# Designing an antibody against a Pantoea LprI family protein

The target is a protein of the LprI lysozyme inhibitor family from Pantoea, and the sequence used here may be one domain of it. Its binding site is mostly helical and mixes hydrophobic, polar and charged side chains.

Target sequence: MYGSQKKLGEQYAGIVVDTQRNWLKFRDGQCHLEAFAAKEGSNPYDFTTNLCIYRMDTERTAVLKLLPY

The binder is an antibody Fv with a heavy chain (HC) and a light chain (LC), each numbered sequentially.

Starting design: VH: EVQLQQSGPELVKPGASVKMSCKASGYTFTSYYMHWVKQKPGQGLEWIGYIDPESGGTKYNEKFKGKATLTSDKSSSTAYMELSSLASEDSAVYYCAREDHDKIFQYWGQGTLVTVSA VL: NIMMTQSPSSLAVSAGEKVTMSCKSSQSLLDNDFLVYLLAWYQQKPGQSPKLLIYWADFQHSGVPDRFTGSGSGTDFTLTISSVQAEDLAVYYCHQYLLGHTFGGGTKLEIK

A model of the two together, with the target as the first chain:
């Protein structure tokens, strides 16, 4: 992925990094919403948060593979 | 309210061993790796290794293999580090730190001072 | 192994001044699968344990004052304090978490 970004130029690589930065904010917000009903620090809270992050990161990694190189 | 409470300071002789503890509260102990970090007086931070409290699996910085042994106890939510064959270079503050899901160390214990003195 | 180099080793400034400090890694800290930089900054005040300030090179951790910002890419990273306050007296460490964990040697900040 890093090599592919370099081939398309520095502007493209910068957009990818900024896009991932914004997506990470979205991920954290989404997983906060999914765990919201559970008490922070409880087993249900930690379990829900970690499953949400695992799901979203897995899906995002697959989407990132669709980017041009 | 995540808290990591470490055991008190240790004064030990060269060649001895010491075992220190890190008691976790305010979160699911088995859901996060526990890391250990060394800091010699007036010096920087050096990563020792981690333990997965769920499986008991460990990973060590190569520099600390044979020196440090990491264990944990699920029932007491406590992680342990044992340092063997103590020498003067082992005098330091030792921290436990909890990894979050993004591999950063958001929560740190207060540190355990180990002093190796003849 | 990824080596981390911080500079300067120490500096002293007056309250209200802008401070920058540098962290360089021996190889890129980009996670090639997730496309983020795995670089964090910690503050350690005298007699205290380290406190997380910044992660992913430029994400400010919750509760950290806005005057602390991270920047950089590849192998070159910077922590900036836009207007230093007396309570910022500390040693600052960078931390790579791409391959194992390595901390920089620290930058000691003193307030005149």
């Amino acid at each position: 992925m890093y090599g592919s970004q370099k081939k398309l130029g520095e502007q493209y690589a910068g957009i990818v990094v900024d896009t991932q930065r914004n997506w990470l904010k979205f991920r954290d917000g989404q997983c906060h919403l999914e765990a919201f009903a559970a008490k922070e620090g409880s087993n249900p809270y930690d379990f829900t948060t970690n499953l949400c992050i695992y799901r979203m990161d897995t899906e995002r990694t697959a989407v990132l593979k669709l980017l041009p190189y | 309210e995540v808290q990591l409470q470490q055991s008190g300071p240790e004064l030990v002789k060269p060649g001895a061993s010491v075992k220190m503890s890190c008691k976790a509260s305010g979160y699911t102990f088995t859901s996060y790796y526990m890391h250990w970090v060394k800091q010699k007086p007036g010096q920087g931070l050096e990563w020792i290794g981690y333990i997965d409290p769920e499986s008991g699996g460990t990973k060590y910085n190569e520099k600390f293999k044979g020196k440090a042994t990491l264990t944990s106890d699920k029932s007491s939510s406590t992680a342990y580090m044992e340092l063997s064959s103590l020498a003067s270079e082992d005098s330091a503050v030792y921290y436990c730190a909890r990894e979050d899901h993004d591999k950063i160390f958001q929560y740190w214990g207060q540190g355990t001072l180990v002093t190796v003195s003849a | 192994n990824i080596m981390m180099t911080q500079s300067p080793s120490s500096l002293a400034v007056s309250a209200g001044e802008k401070v920058t400090m540098s962290c360089k890694s021996s190889q890129s800290l980009l996670d090639n699968d997730f496309l983020v930089y795995l670089l964090a900054w910690y503050q350690q005040k005298p007699g205290q344990s380290p406190k997380l300030l910044i992660y992913w090179a430029d994400f400010q951790h919750s509760g950290v004052p806005d005057r602390f910002t991270g920047s950089g890419s590849g192998t070159d990273f910077t922590l900036t304090i836009s207007s230093v306050q007396a309570e910022d007296l500390a040693v600052y460490y960078c931390h790579q978490y791409l391959l194992g964990h390595t901390f920089g040697g620290g930058t000691k900040l003193e307030i005149k």

All structures, and all judgments of whether binding rises, falls or holds, are computed rather than measured. Each trial modifies the best design so far and is compared with it.

## The CDR-H1 and CDR-L1 contacts

Trial 1. If HC p.Ser31Asp, LC p.Asp33Asn and LC p.Phe34Gly are engineered in, the target is predicted to find a far looser partner. LC Phe34 originally rests against target Trp23, Leu24, Asp57 and Arg60, and its backbone hydrogen-bonds to Gln20. The other two residues only graze the target. Glycine removes that large side chain, a plausible cost, but the variant has no reliable pose to inspect.

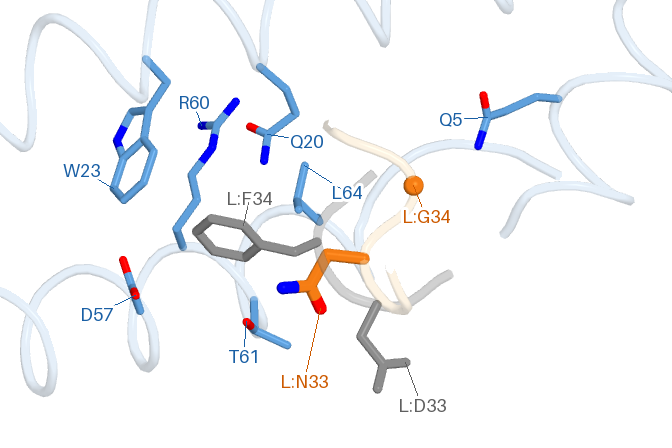
LC p.Phe34Gly and p.Asp33Asn overlaid on the earlier pose near target Gln20, Trp23 and Thr61, with old side chains gray, new ones orange and target residues blue. These views use one predicted model apiece and draw its polar contacts as dashes; some don't hold up in repeat predictions, and the text doesn't count them.

Trial 2. In the calculations, HC p.Tyr32Lys with LC p.Asp33Glu appears to compromise binding severely. HC Tyr32 both hydrogen-bonds to target Asp46 and lies against it. Lysine could in principle pair with that aspartate, yet no dependable pose emerges, and the two changes cannot be separated.

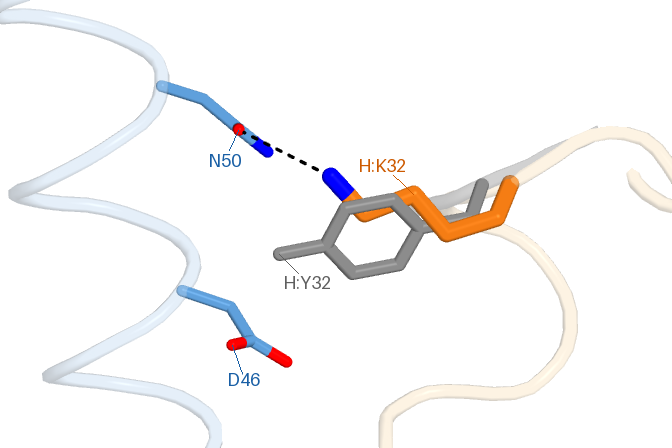
HC p.Tyr32Lys with target Asp46 and Asn50.

Trial 3. HC p.Gly26Phe, LC p.Phe34Tyr and LC p.Leu35Tyr: a much worse predicted binder. HC Gly26 only brushes target Gly41, while LC Leu35 nestles against target Val16 and Leu64. All three replacements are larger, so crowding is possible, though the new placement is uncertain.

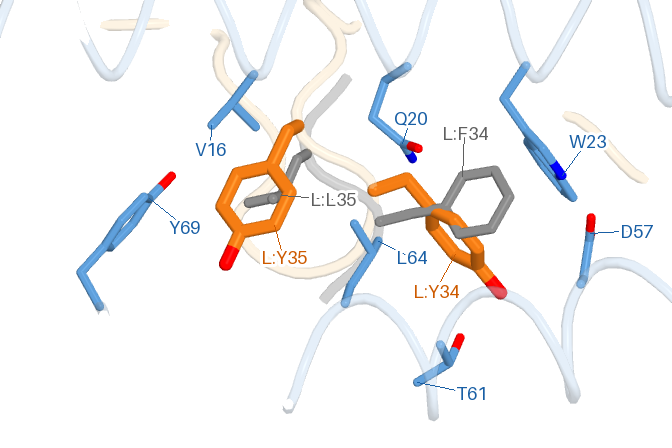
LC p.Phe34Tyr and p.Leu35Tyr with target Val16, Trp23 and Leu64.

Trial 4. The predicted affinity with HC p.Tyr32Ile declines steeply from the best design so far. The pose is unresolved, but this single change shows that the position matters. Isoleucine offers neither the ring nor the hydroxyl that tyrosine presents to target Asp46, and the combination may be what suits this site.

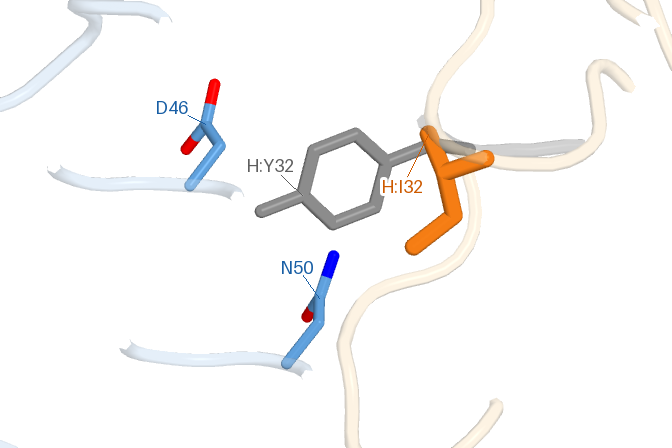
HC p.Tyr32Ile overlaid on the earlier pose near target Asp46 and Asn50.

## CDR-H3 and its neighboring loops

Trial 5. What HC p.Tyr32Arg, HC p.Asp102Glu and LC p.Phe34Met produce is far weaker predicted binding. HC Asp102 forms a salt bridge with target Arg27, close to the like charges of Asp28 and Asp57. Glutamate keeps the charge but lengthens its reach. With three contact residues altered and no trustworthy pose, the cause remains open.

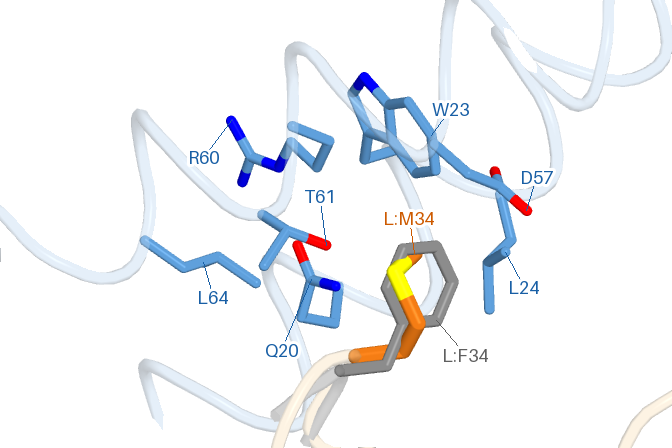
LC p.Phe34Met with target Trp23, Leu24, Asp57 and Arg60.

Trial 6. If the binder receives HC p.Asp102Thr and LC p.Tyr97Ser, it is expected to hold the target far more loosely. Threonine cannot form the salt bridge to target Arg27. LC Tyr97, in CDR-L3, has no lasting target contact but could support the loops, and the variant cannot be placed reliably.

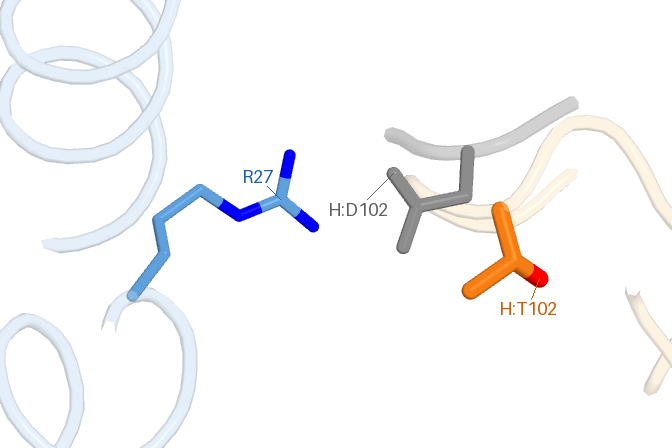
HC p.Asp102Thr with target Arg27.

Trial 7. According to the modelling, HC p.Asp102Tyr, LC p.Phe34Lys and LC p.Val36Ile greatly compromise binding. The pose is again uncertain. The charge facing target Arg27 is gone, and a positive charge replaces the ring beside target Trp23 and Arg60, either of which could hurt. LC Val36 only skims target Gln20 and Leu24 beforehand.

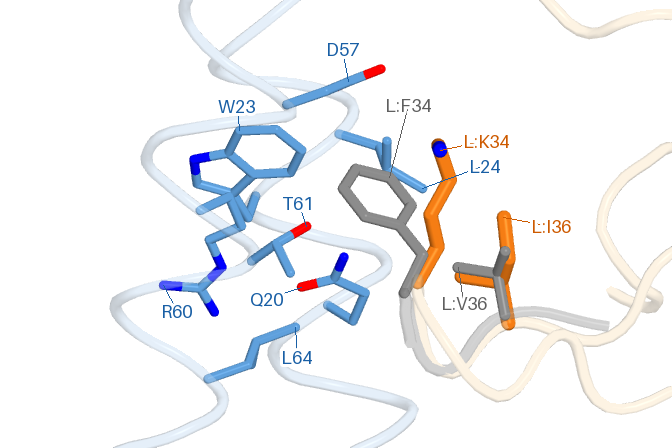
LC p.Phe34Lys and p.Val36Ile with target Gln20, Trp23, Leu24 and Arg60.

## CDR-L2 and the CDR1 loops

Trial 8. LC p.Asp33Tyr with LC p.Phe59Ile: a worse predicted binder. LC Phe59 lies against target Arg21 and Lys25, whose long side chains suit a flat aromatic face. Isoleucine may cover them less well, but the pose is unclear, and the new tyrosine could also contribute.

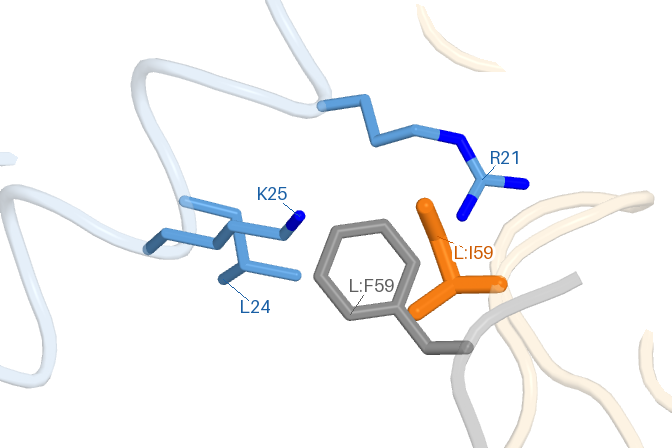
LC p.Phe59Ile with target Arg21, Leu24 and Lys25.

Trial 9. Computed affinity with HC p.Tyr27Trp and HC p.Tyr32Trp falls far below the best design so far. HC Tyr27 has only glancing contact with target Gly41 and Asp46. Tryptophan at HC 32 keeps a ring but lacks the hydroxyl, which fits a preference for tyrosine beside target Asp46. No convincing pose is available to check this.

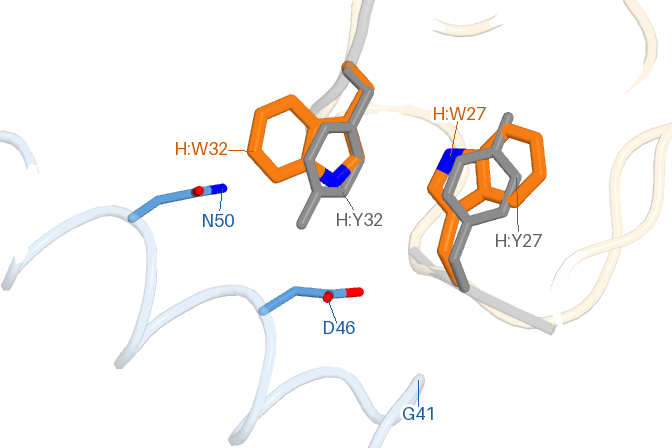
HC p.Tyr32Trp and p.Tyr27Trp overlaid on the earlier pose near target Gly41, Asp46 and Asn50.

Trial 10. What LC p.Leu35Ile, p.Asp58Ser and p.Phe59Leu yield is weaker modelled binding. Serine gives up the salt bridge from LC Asp58 to target Arg21, leucine removes the neighboring ring, and isoleucine reshapes the side chain facing target Val16 and Leu64. Any of these could matter, and the pose stays undetermined.

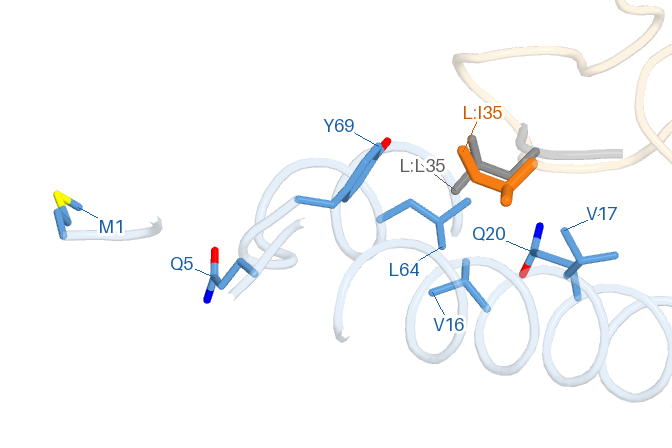
LC p.Leu35Ile with target Val16, Val17 and Leu64.

Trial 11. If LC p.Trp56Met is introduced, the target is predicted to find an essentially unchanged partner. Methionine leans on target Leu24 just as tryptophan does, suggesting that this contact needs hydrophobic surface more than a ring. The starting design remains the best design so far.

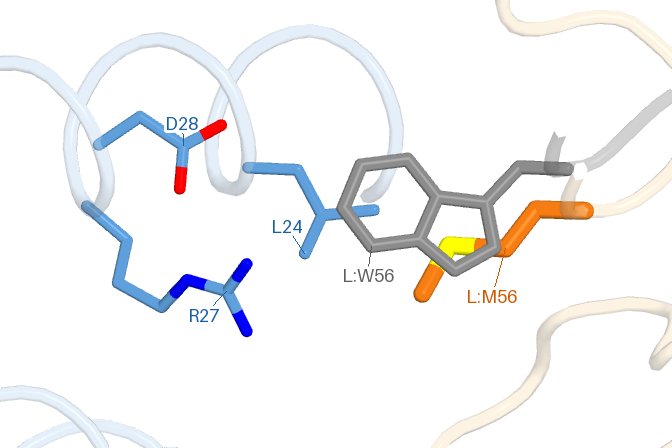
LC p.Trp56Met with target Leu24, Arg27 and Asp28.

## CDR-L1 and the periphery

Trial 12. In the calculations, LC p.Phe34Leu appears to boost binding. Leucine keeps the backbone hydrogen bond to target Gln20 and the packing against Trp23, Asp57 and Arg60, though it loses Leu24. LC Asp33 now presses on target Thr61, and LC Asp58 on target Arg21. A compact, branched hydrophobic side chain may let the light chain settle closer. This change is carried forward.

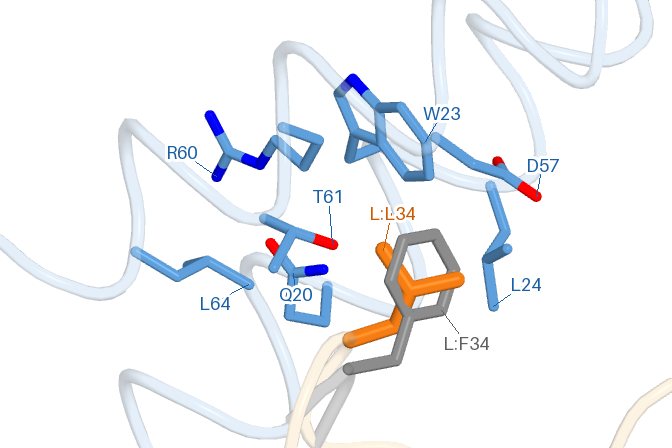
LC p.Phe34Leu with target Gln20, Trp23, Asp57 and Arg60.

Trial 13. LC p.Val36Ile, p.Leu98Asn and p.Leu99Arg: about the same predicted binding. LC Val36 now sits against target Leu24, and isoleucine does likewise. The two CDR-L3 positions make no persistent target contact before or after, while LC Asp58 loses its packing against target Arg21. The set is not retained.

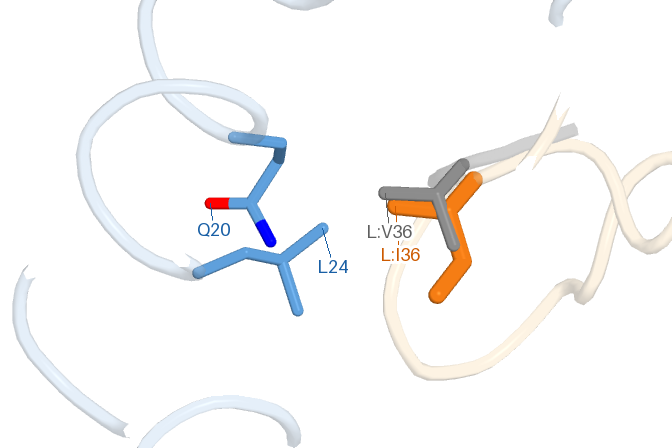
LC p.Val36Ile with target Gln20 and Leu24.

Trial 14. Predicted affinity with LC p.Leu30Tyr, p.Leu34Tyr and p.Leu35Arg drops sharply from the best design so far. Beforehand, LC Leu30 grazes target Gln5, LC Leu34 lies against target Trp23, and LC Leu35 meets target Met1, Val16 and Leu64. Arginine seems ill suited to that nonpolar patch, and the tyrosines add bulk. With no secure pose, these remain inferences.

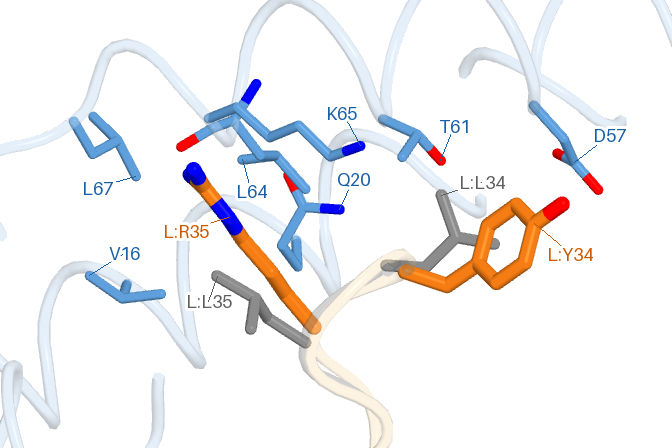
LC p.Leu34Tyr and p.Leu35Arg overlaid on the earlier pose near target Val16, Gln20 and Leu64.

Trial 15. What HC p.Asp52Asn, LC p.Val36Ile and LC p.Leu98Asn produce is tighter predicted binding. LC Ile36 preserves the contact with target Leu24, and neither HC 52, in CDR-H2, nor LC 98 steadily engages the target. The contacts do not explain the gain. Both LC changes also appear in trial 13, but with a different companion, so no single change earns the credit. All three are carried forward.

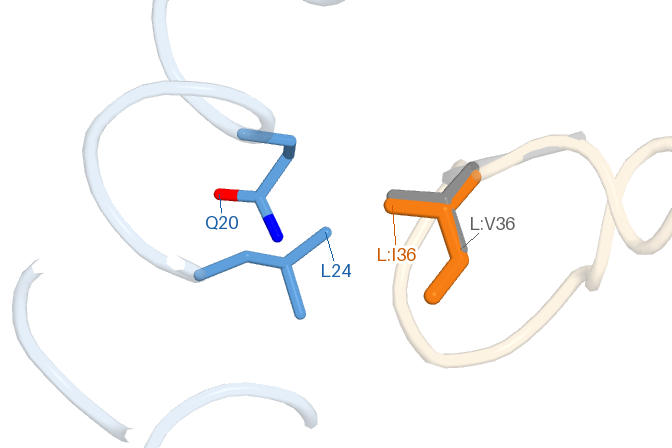
LC p.Val36Ile with target Gln20 and Leu24.

## CDR-H3 and the flanks of CDR-L1

Trial 16. If HC p.Asp102Ile and LC p.Tyr37Phe are built in, the binder is expected to become a far looser partner. The salt bridge to target Arg27 dwindles to a faint touch, and LC Trp56 loses its contact with that arginine too. LC Phe37 packs against target Tyr2, which the tyrosine only brushes. The lost charge pair probably outweighs that added packing.

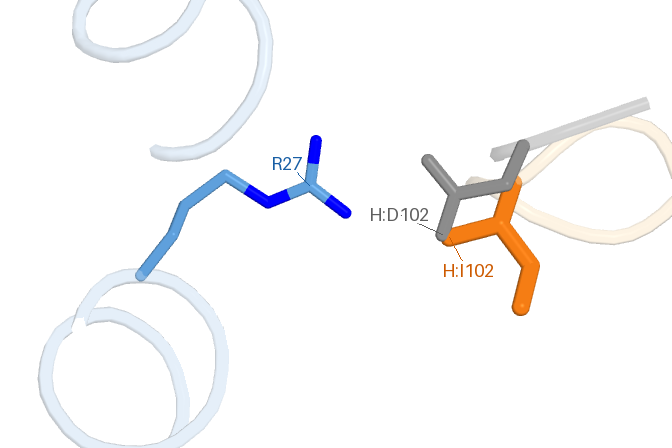
HC p.Asp102Ile with target Arg27.

Trial 17. According to the modelling, LC p.Asp31Ser with p.Leu38Gln boosts binding. Neither position holds a stable target contact before or after, and LC Trp56 stops packing against target Arg27. The contacts offer no explanation, though an indirect effect on the shape of CDR-L1 is possible. Both changes are carried forward.

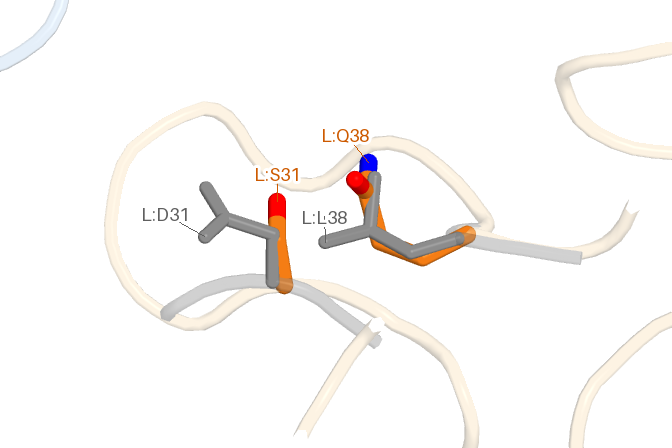
LC p.Asp31Ser and p.Leu38Gln, with no target residue near enough to be drawn.

Trial 18. HC p.Asp102Trp with LC p.Ile36Tyr: a much worse predicted binder. Tryptophan loses the salt bridge to target Arg27 and finds no lasting contact. The pose shifts, LC Tyr36 meets target Leu64 instead of Leu24, and HC Thr28 loses hydrogen bonds to target Asn43 and the Ser42 backbone. The lost charge, the added bulk or both may displace the binder.

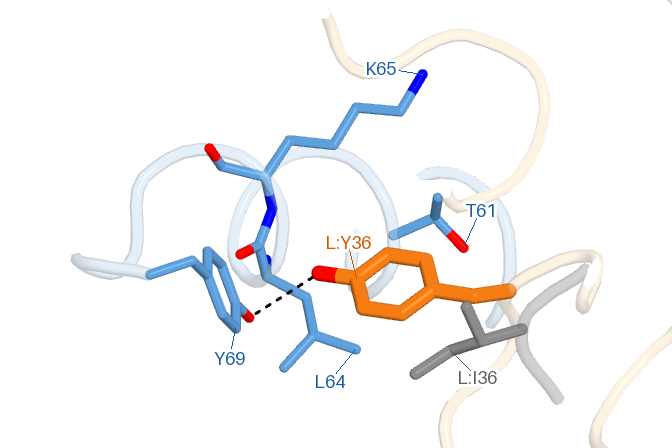
LC p.Ile36Tyr near target Thr61, Leu64, Lys65 and Tyr69, with the old binder overlaid on the new pose.

## The whole interface

The best design overall comes from trial 17 and carries HC p.Asp52Asn with LC p.Asp31Ser, p.Phe34Leu, p.Val36Ile, p.Leu38Gln and p.Leu98Asn. It is predicted to bind far better than the starting design, with moderate confidence in the modelled interface.

Final design: VH: EVQLQQSGPELVKPGASVKMSCKASGYTFTSYYMHWVKQKPGQGLEWIGYINPESGGTKYNEKFKGKATLTSDKSSSTAYMELSSLASEDSAVYYCAREDHDKIFQYWGQGTLVTVSA VL: NIMMTQSPSSLAVSAGEKVTMSCKSSQSLLSNDLLIYQLAWYQQKPGQSPKLLIYWADFQHSGVPDRFTGSGSGTDFTLTISSVQAEDLAVYYCHQYNLGHTFGGGTKLEIK

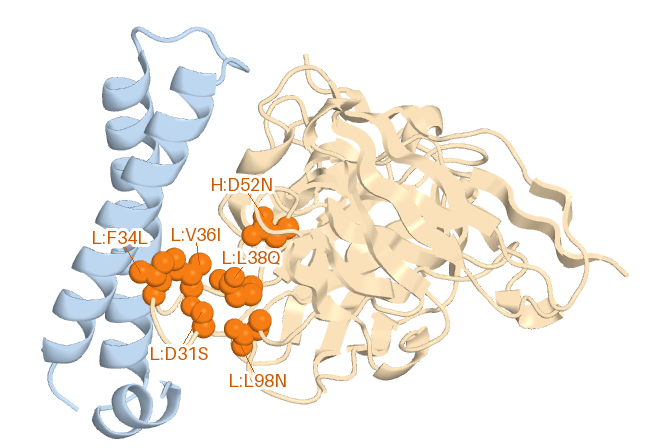
The whole final complex, with the target pale blue, the binder pale orange and side chains that differ from the start shown as orange spheres.

On the heavy chain, the predictions favor a polar network: HC Thr28 and Tyr32 hydrogen-bond to target Asp46, and the HC Ser31 backbone and His101 to target Asn50. They also favor HC Asp102 opposite target Arg27, despite the nearby target Asp57. Every trial replacing HC Tyr32 or Asp102 fares far worse, although only tyrosine is tested alone.

On the light chain, the predictions favor medium-sized aliphatic side chains in CDR-L1: Leu34 against target Trp23, Leu35 against target Val16 and Leu64, and isoleucine or valine at position 36 against target Leu24. LC Leu34 is the only gain traced to a single change. In CDR-L2, they support keeping Asp58 and Phe59 beside target Arg21, while position 56 accepts tryptophan or methionine.

The changes to avoid, judging mostly from combined trials, are removing either salt bridge, replacing HC Tyr32, and putting tyrosine or a positive charge into the LC 34 to 36 stretch.